A binder for this site on a C40 family peptidase faces a mixed chemical problem. Greasy side chains lie among lysines, arginines and a glutamate, along loops and strands with exposed backbone. Covering such a surface takes water away from polar groups, which then need new partners.

The target sequence: MLAGCSSSPQNPEQSTVRASNEVASRALGFAKQMLGKPYKYAGDTPAGFDCSGLVKYSYGRAGISMPRDTQAQHRMSVLVSTRGLREGDLLFFDQEGKKKSHVGIYVGNGRFIHAPSSGGKVRIDSMNADYWKKHFVEARRV

The starting binder, a 90-residue helical miniprotein: MFDFDELEDLVYDAVVDVLKKNGVYDEELADLLRKKLKEGLDRYRGSNDPDKLTTAVINAVFMVFLGHPYQDEIVDAAEKRAQEYLKENQ

Folding the sequences together gives this model.
Amino acid sequence: MLAGCSSSPQNPEQSTVRASNEVASRALGFAKQMLGKPYKYAGDTPAGFDCSGLVKYSYGRAGISMPRDTQAQHRMSVLVSTRGLREGDLLFFDQEGKKKSHVGIYVGNGRFIHAPSSGGKVRIDSMNADYWKKHFVEARRV
Amino acid sequence: MFDFDELEDLVYDAVVDVLKKNGVYDEELADLLRKKLKEGLDRYRGSNDPDKLTTAVINAVFMVFLGHPYQDEIVDAAEKRAQEYLKENQ
């Protein structure tokens, strides 16, 4: 009884089963394969990515359909404690004076992968770097 | 209903106490802590969910003190103080 245990179909966003550890790890793996790919405004393919496009691509490859923009990704994910961060968790930041305007994927050890416009490419950065520490909003889980 | 200004103050004081006890008080970190606590709690203003509020506190404190020598003690103190307040004021 697959659906009857749980995932009531009333509202997919309210009833959606969360990504398993395995799915989240696979999503991160797909994101890591995109290291060095160019930044592209509104991009969500290996030809180029913006921040939320990288998230959508990576989780989509892992079997989870993600909304396209950063705000929708924030709304569909659930708040998690940074003490309990796992690979694949989403990190949200305020960038350029815009609330929750940037998102990355946690890779472990205080680091995350993202597609920043300023860097021009998909890259890994540290949460402990002054800029990202000051702009951090919260961690959430798909 | 919870008093978010009181919760912020209690957590801030608990963290500052740990910093001073260990001789590592830093005004810049304390100022950043105050800012991040306020921002974190304001996102959930009006919430009656102690677990979400405790998580917001932990996330604010954790990020400010990521990599700090006393990080575990600091985060533990913040979490404990938040939980005490929220349990007592349910």

Every structure and binding effect described here is computed, and none is measured. Each step makes substitutions in the binder and is compared with the current lead, the best design up to that point.

Binder L66 sits in a loop, resting against target M127 and N128. Can L66R be regarded as beneficial for engaging the target?

Result: No, it is predicted to be strongly detrimental. The variant finds no reliable placement. Arginine probably suits the methionine poorly, and it brings positive charge near target K133.

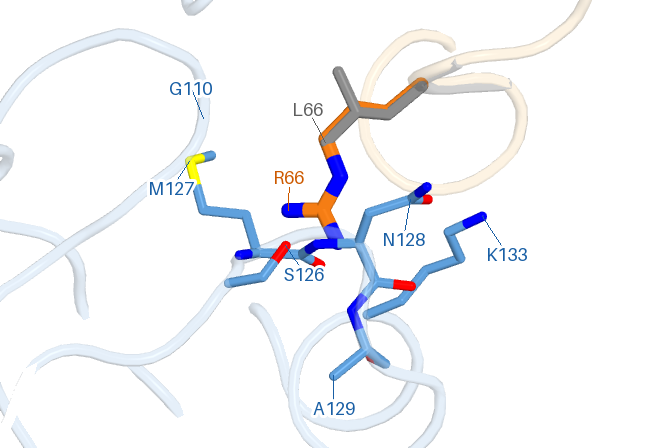
L66R laid onto the earlier pose near target M127, N128 and K133, with the old side chain gray, the new one orange and target residues blue. These views use one predicted model apiece and draw its polar contacts as dashes; the text goes by what most predictions agree on, which may be fewer bonds.

In the binder's third helix, T55 touches target L79 and S81, while M63 meets M127 and F136. L41, in the second helix, has no steady contact. Is L41I+T55N+M63H harmful or helpful?

Result: Very harmful, the prediction says. No convincing complex forms. More polar residues facing hydrophobic partners are a plausible cause, though no single substitution can be blamed.

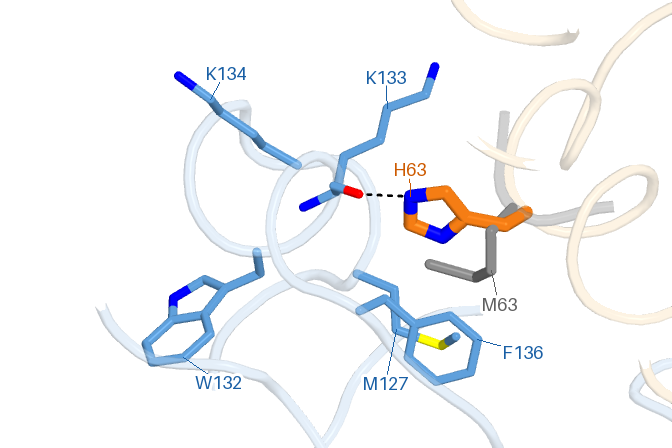
M63H beside target M127 and F136.

Binder Q71, in the fourth helix, makes no lasting contact with the target. Is Q71H an improvement or a regression?

Result: A large predicted improvement, and it becomes the current lead. The histidine makes no lasting contact either, although binder F62 now reaches target R83. The effect may be indirect, and the contacts do not explain its size.

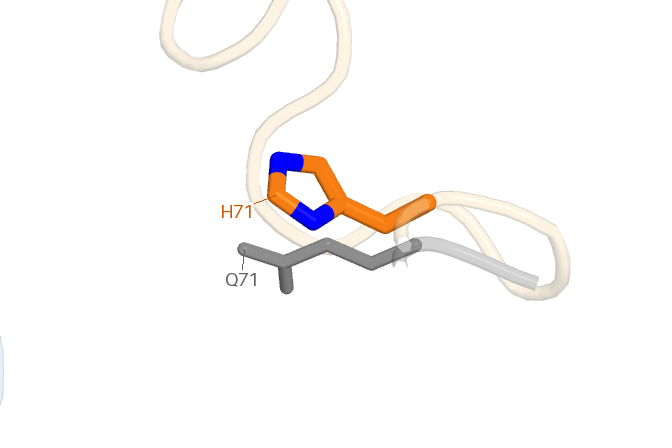
Q71H, with no target residue close enough to draw.

Binder A60, in the third helix, also lacks a steady target partner. Can A60I be considered beneficial?

Result: No, it is predicted to be detrimental. The isoleucine stays off the target, but binder R43 trades its bonds to V137 and E138 for a salt bridge with target D94, and binder Y44 loses L79. The extra bulk may shift the helices.

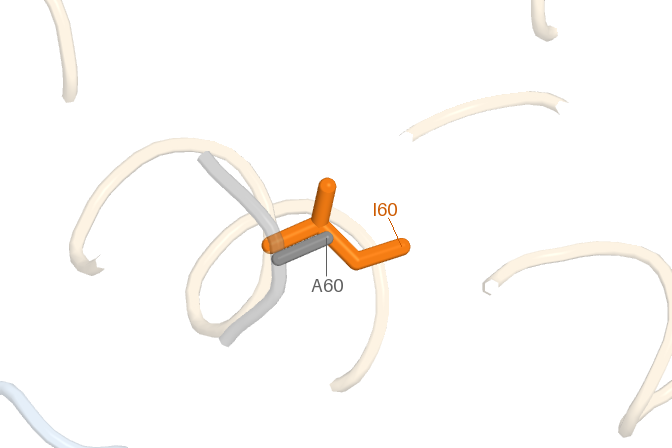
A60I, with no target residue in drawing range.

Binder T55 lies against target L79 and S81, I58 lies against R83, and L32 in the second helix has no regular partner. Does L32Y+T55K+I58Y hurt or help?

Result: It is predicted to hurt badly, leaving no dependable binding position. Larger residues at 55 and 58 may crowd the target loop, but their effects cannot be separated from that of L32Y.

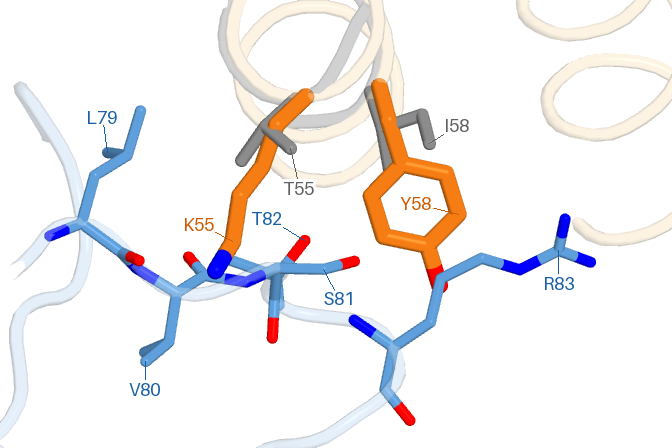
T55K and I58Y laid onto the earlier pose, beside target L79, S81 and R83.

Binder E79, in the fourth helix, forms a salt bridge with target R83. Does E79R improve on the current lead or fall behind it?

Result: It falls far behind in predicted binding, and its placement becomes uncertain. The likely reason is that an attractive pair becomes two repelling arginines.

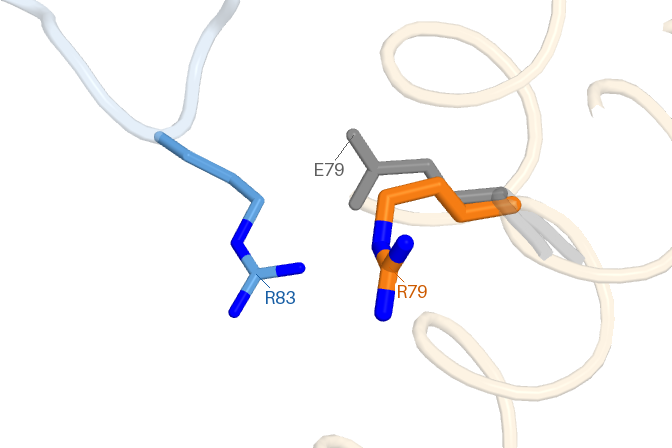
E79R and target R83.

From the second helix, binder R43 leans on target V137, hydrogen bonds to its backbone and forms a salt bridge with E138. Is R43E beneficial?

Result: No, it is computed to be detrimental. Glutamate gives up those contacts and pairs with target K100 instead. The new salt bridge seems a poor trade for holding the strand by both backbone and side chains.

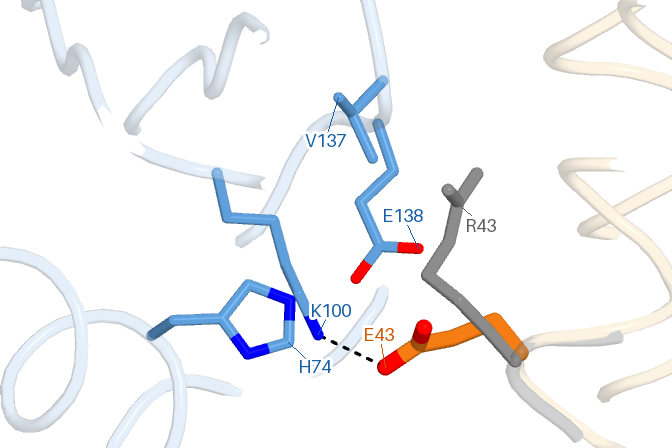
R43E with target K100, V137 and E138.

Binder M63 nestles against target M127 and F136. Is M63Y harmful or helpful?

Result: Very harmful in the model, which cannot settle on a complex. Methionine can bend to fit a hydrophobic patch, whereas a rigid ring with a polar tip probably cannot be accommodated here.

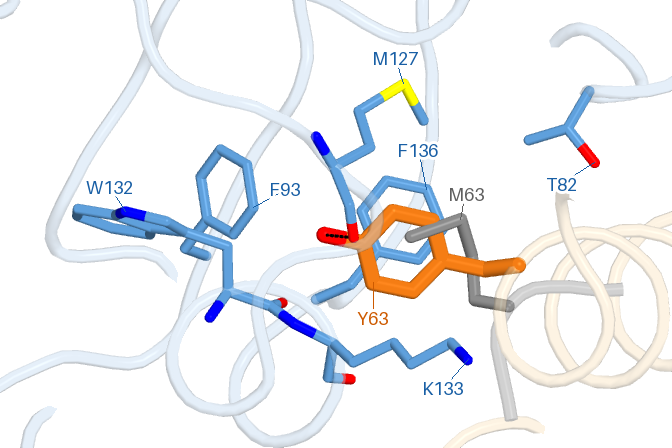
M63Y among target M127, W132 and F136.

Binder L32 has no steady hold on the target. For binding, is L32F an improvement or a regression?

Result: A predicted improvement, and the current lead now carries it alongside Q71H. The ring reaches target K133 and K134, while binder K36 stops leaning on K134. Lysine has a long hydrocarbon stem beneath its charge, and phenylalanine probably makes use of that surface.

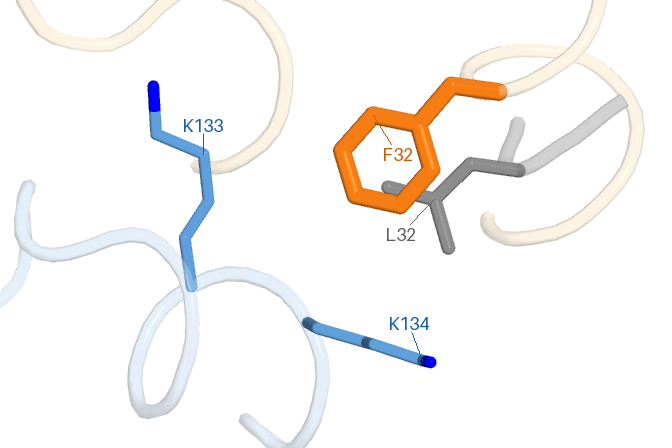
L32F next to target K133 and K134.

In the third helix, binder F62 covers target T82 and R83, while A56 and V61 have no consistent contacts. Can A56V+V61T+F62Y be regarded as beneficial?

Result: Yes, it is predicted to be beneficial, and all three join the current lead. Y62 keeps the same partners, V56 grazes target L79, and T61 stays clear. Binder Y44 also gains packing against E138, and T55 against V80. The fit may be snugger, but the credit belongs to the set.

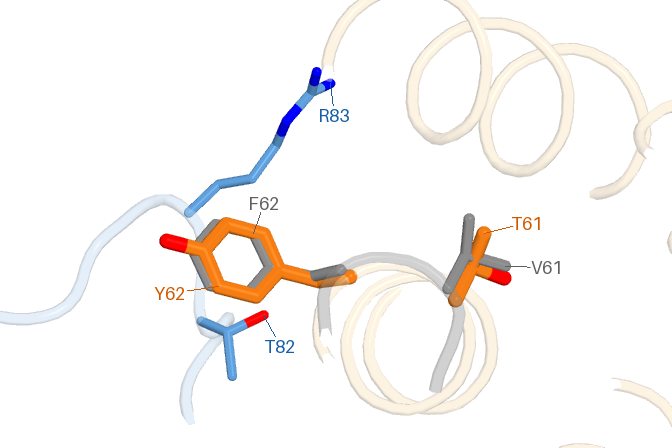
F62Y and V61T near target T82 and R83.

Binder Y44, in the second helix, rests against target L79 and E138 and hydrogen bonds to E138 and R140. Does Y44D harm or help?

Result: It does great harm to predicted binding. Aspartate keeps none of these contacts, and binder T55 loses target V80. The new side chain is probably too short to bridge the gap, and it shares the charge of E138.

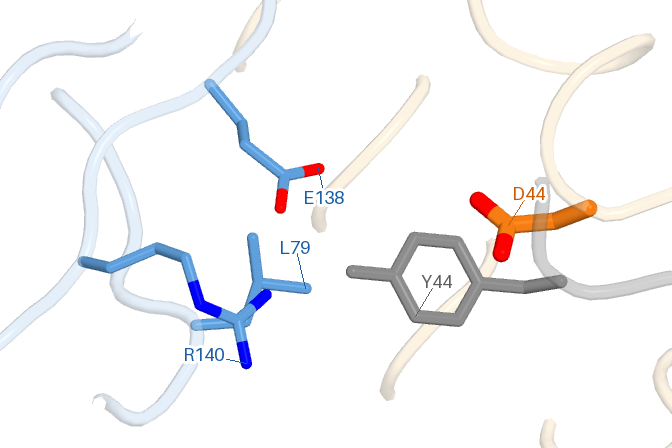
Y44D facing target L79, E138 and R140.

Binder K36, in the second helix, hydrogen bonds to the backbone of target K134 and F136. R43 holds V137 and E138, and K52 in the third helix brushes L79. Is K36Y+R43L+K52T an advance or a setback?

Result: A large predicted setback. Y36 bonds to the backbone of K133 and K134 instead, L43 only skims its partners, and T52 still brushes L79. Lost polar bonds along the target's 136–138 stretch may be responsible, though the substitutions are not isolated.

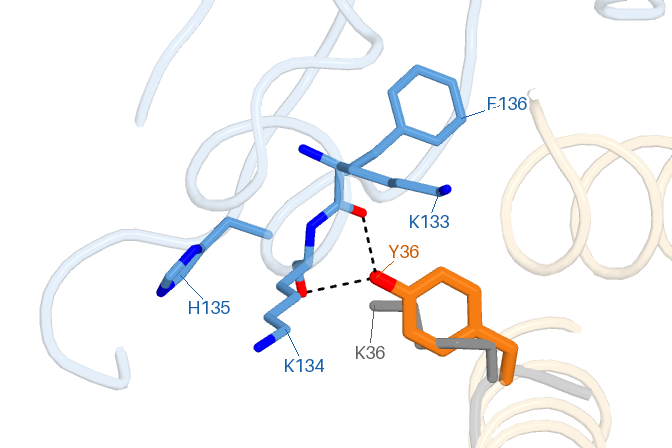
K36Y beside target K133, K134 and F136.

Binder R43 has its backbone bond to target V137 and its salt bridge to E138. Can the conservative R43K count as beneficial?

Result: No, the prediction is that it is detrimental. Lysine still touches V137 but makes neither polar interaction, and binder Y44 loses its packing against E138. Charge alone seems insufficient: arginine's broad guanidinium group can serve several partners at once.

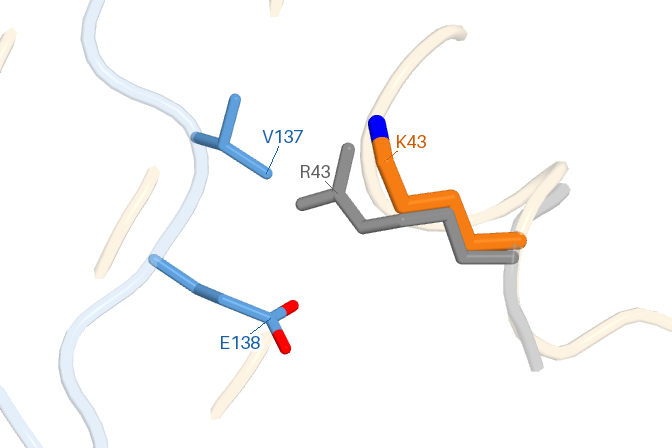
R43K with target V137 and E138.

In the current lead, binder L66 contacts target M127 and N128, and its backbone hydrogen bonds to K133. Is L66K harmful or helpful?

Result: Very harmful, as modelled, with no trustworthy docking position. Together with L66R, this suggests that a long, positive side chain cannot stand in for leucine here.

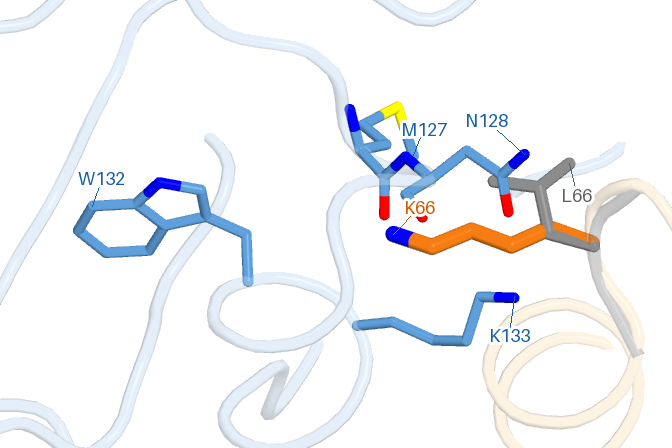
L66K laid onto the earlier pose near target M127, N128 and K133.

Binder Y44 spans target L79, E138 and R140, Y62 covers T82 and R83, and D76 in the fourth helix forms a salt bridge with R83. Is Y44V+Y62F+D76F an improvement or a regression?

Result: A large predicted regression. F62 keeps its contacts, while V44 and F76 have no steady ones. Since earlier leads carry F62, the losses at 44 and 76 are the likelier causes.

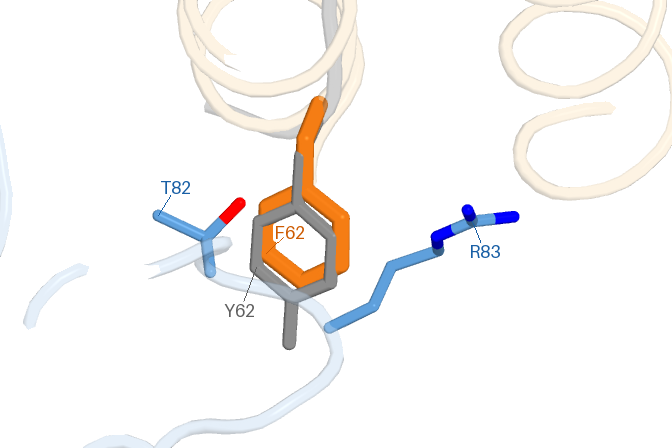
Y62F against target T82 and R83.

Binder T54, in the third helix, does not reliably touch the target. Is T54V beneficial?

Result: No, it is predicted to be inconsequential, and the current lead keeps its threonine. Valine is similar in shape and also stays off the target, so the hydroxyl appears to matter little.

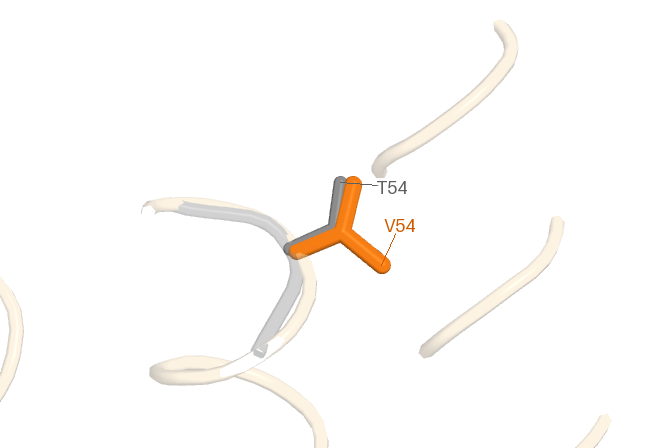
T54V, with no target residue near enough to show.

Binder Y62 lies across target T82 and R83. Does Y62H hurt or help?

Result: It hurts greatly in the prediction. Histidine keeps both partners and even adds a hydrogen bond to T82, so the contacts do not explain the drop. Its smaller, more polar ring may cover this surface less well than phenylalanine or tyrosine.

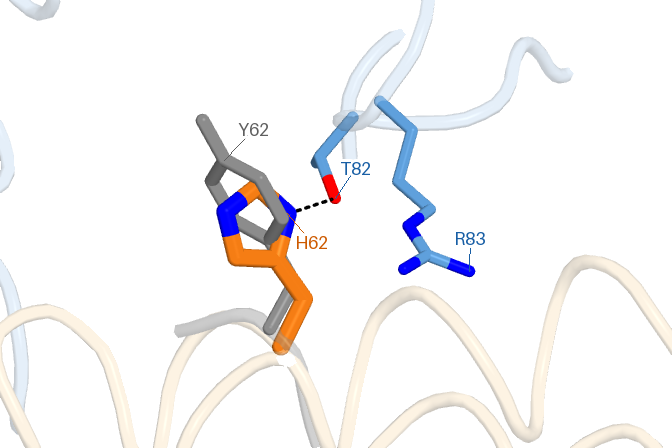
Y62H beside target T82 and R83.

The best design overall is L32F+A56V+V61T+F62Y+Q71H. It is predicted to bind far better than the starting design, with a confidently modelled interface.

Its sequence: MFDFDELEDLVYDAVVDVLKKNGVYDEELADFLRKKLKEGLDRYRGSNDPDKLTTVVINATYMVFLGHPYHDEIVDAAEKRAQEYLKENQ

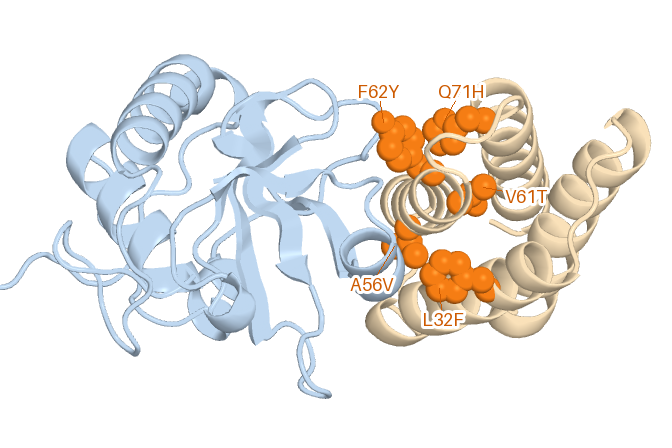
The final complex, with the target pale blue, the binder pale orange and side chains that differ from the start as orange spheres.

So what does this target want? Along the strand carrying target V137, E138 and R140, the predictions favor arginine at binder position 43 and tyrosine at 44, both of which combine packing with hydrogen bonds. Nearby, binder K36 bonds to exposed backbone, and phenylalanine at 32 is favored against target K134.

At the patch around target M127, they favor hydrophobic side chains of moderate size: methionine at binder 63 and leucine at 66. Around target R83, they favor a tyrosine or phenylalanine ring at 62 and negative charge, supplied by binder E79 and D76, though D76 is never changed alone. Binder T55, I58 and N59 line the same target loop, with N59 hydrogen bonding to its backbone, but their individual importance is untested. Histidine at 71 is also favored, despite having no steady target contact.

The predictions argue against positive charge at binder 66 or 79, tyrosine at 63, histidine at 62, a short side chain at 44 and added bulk at 60. At 43, even lysine is predicted to fall short of arginine.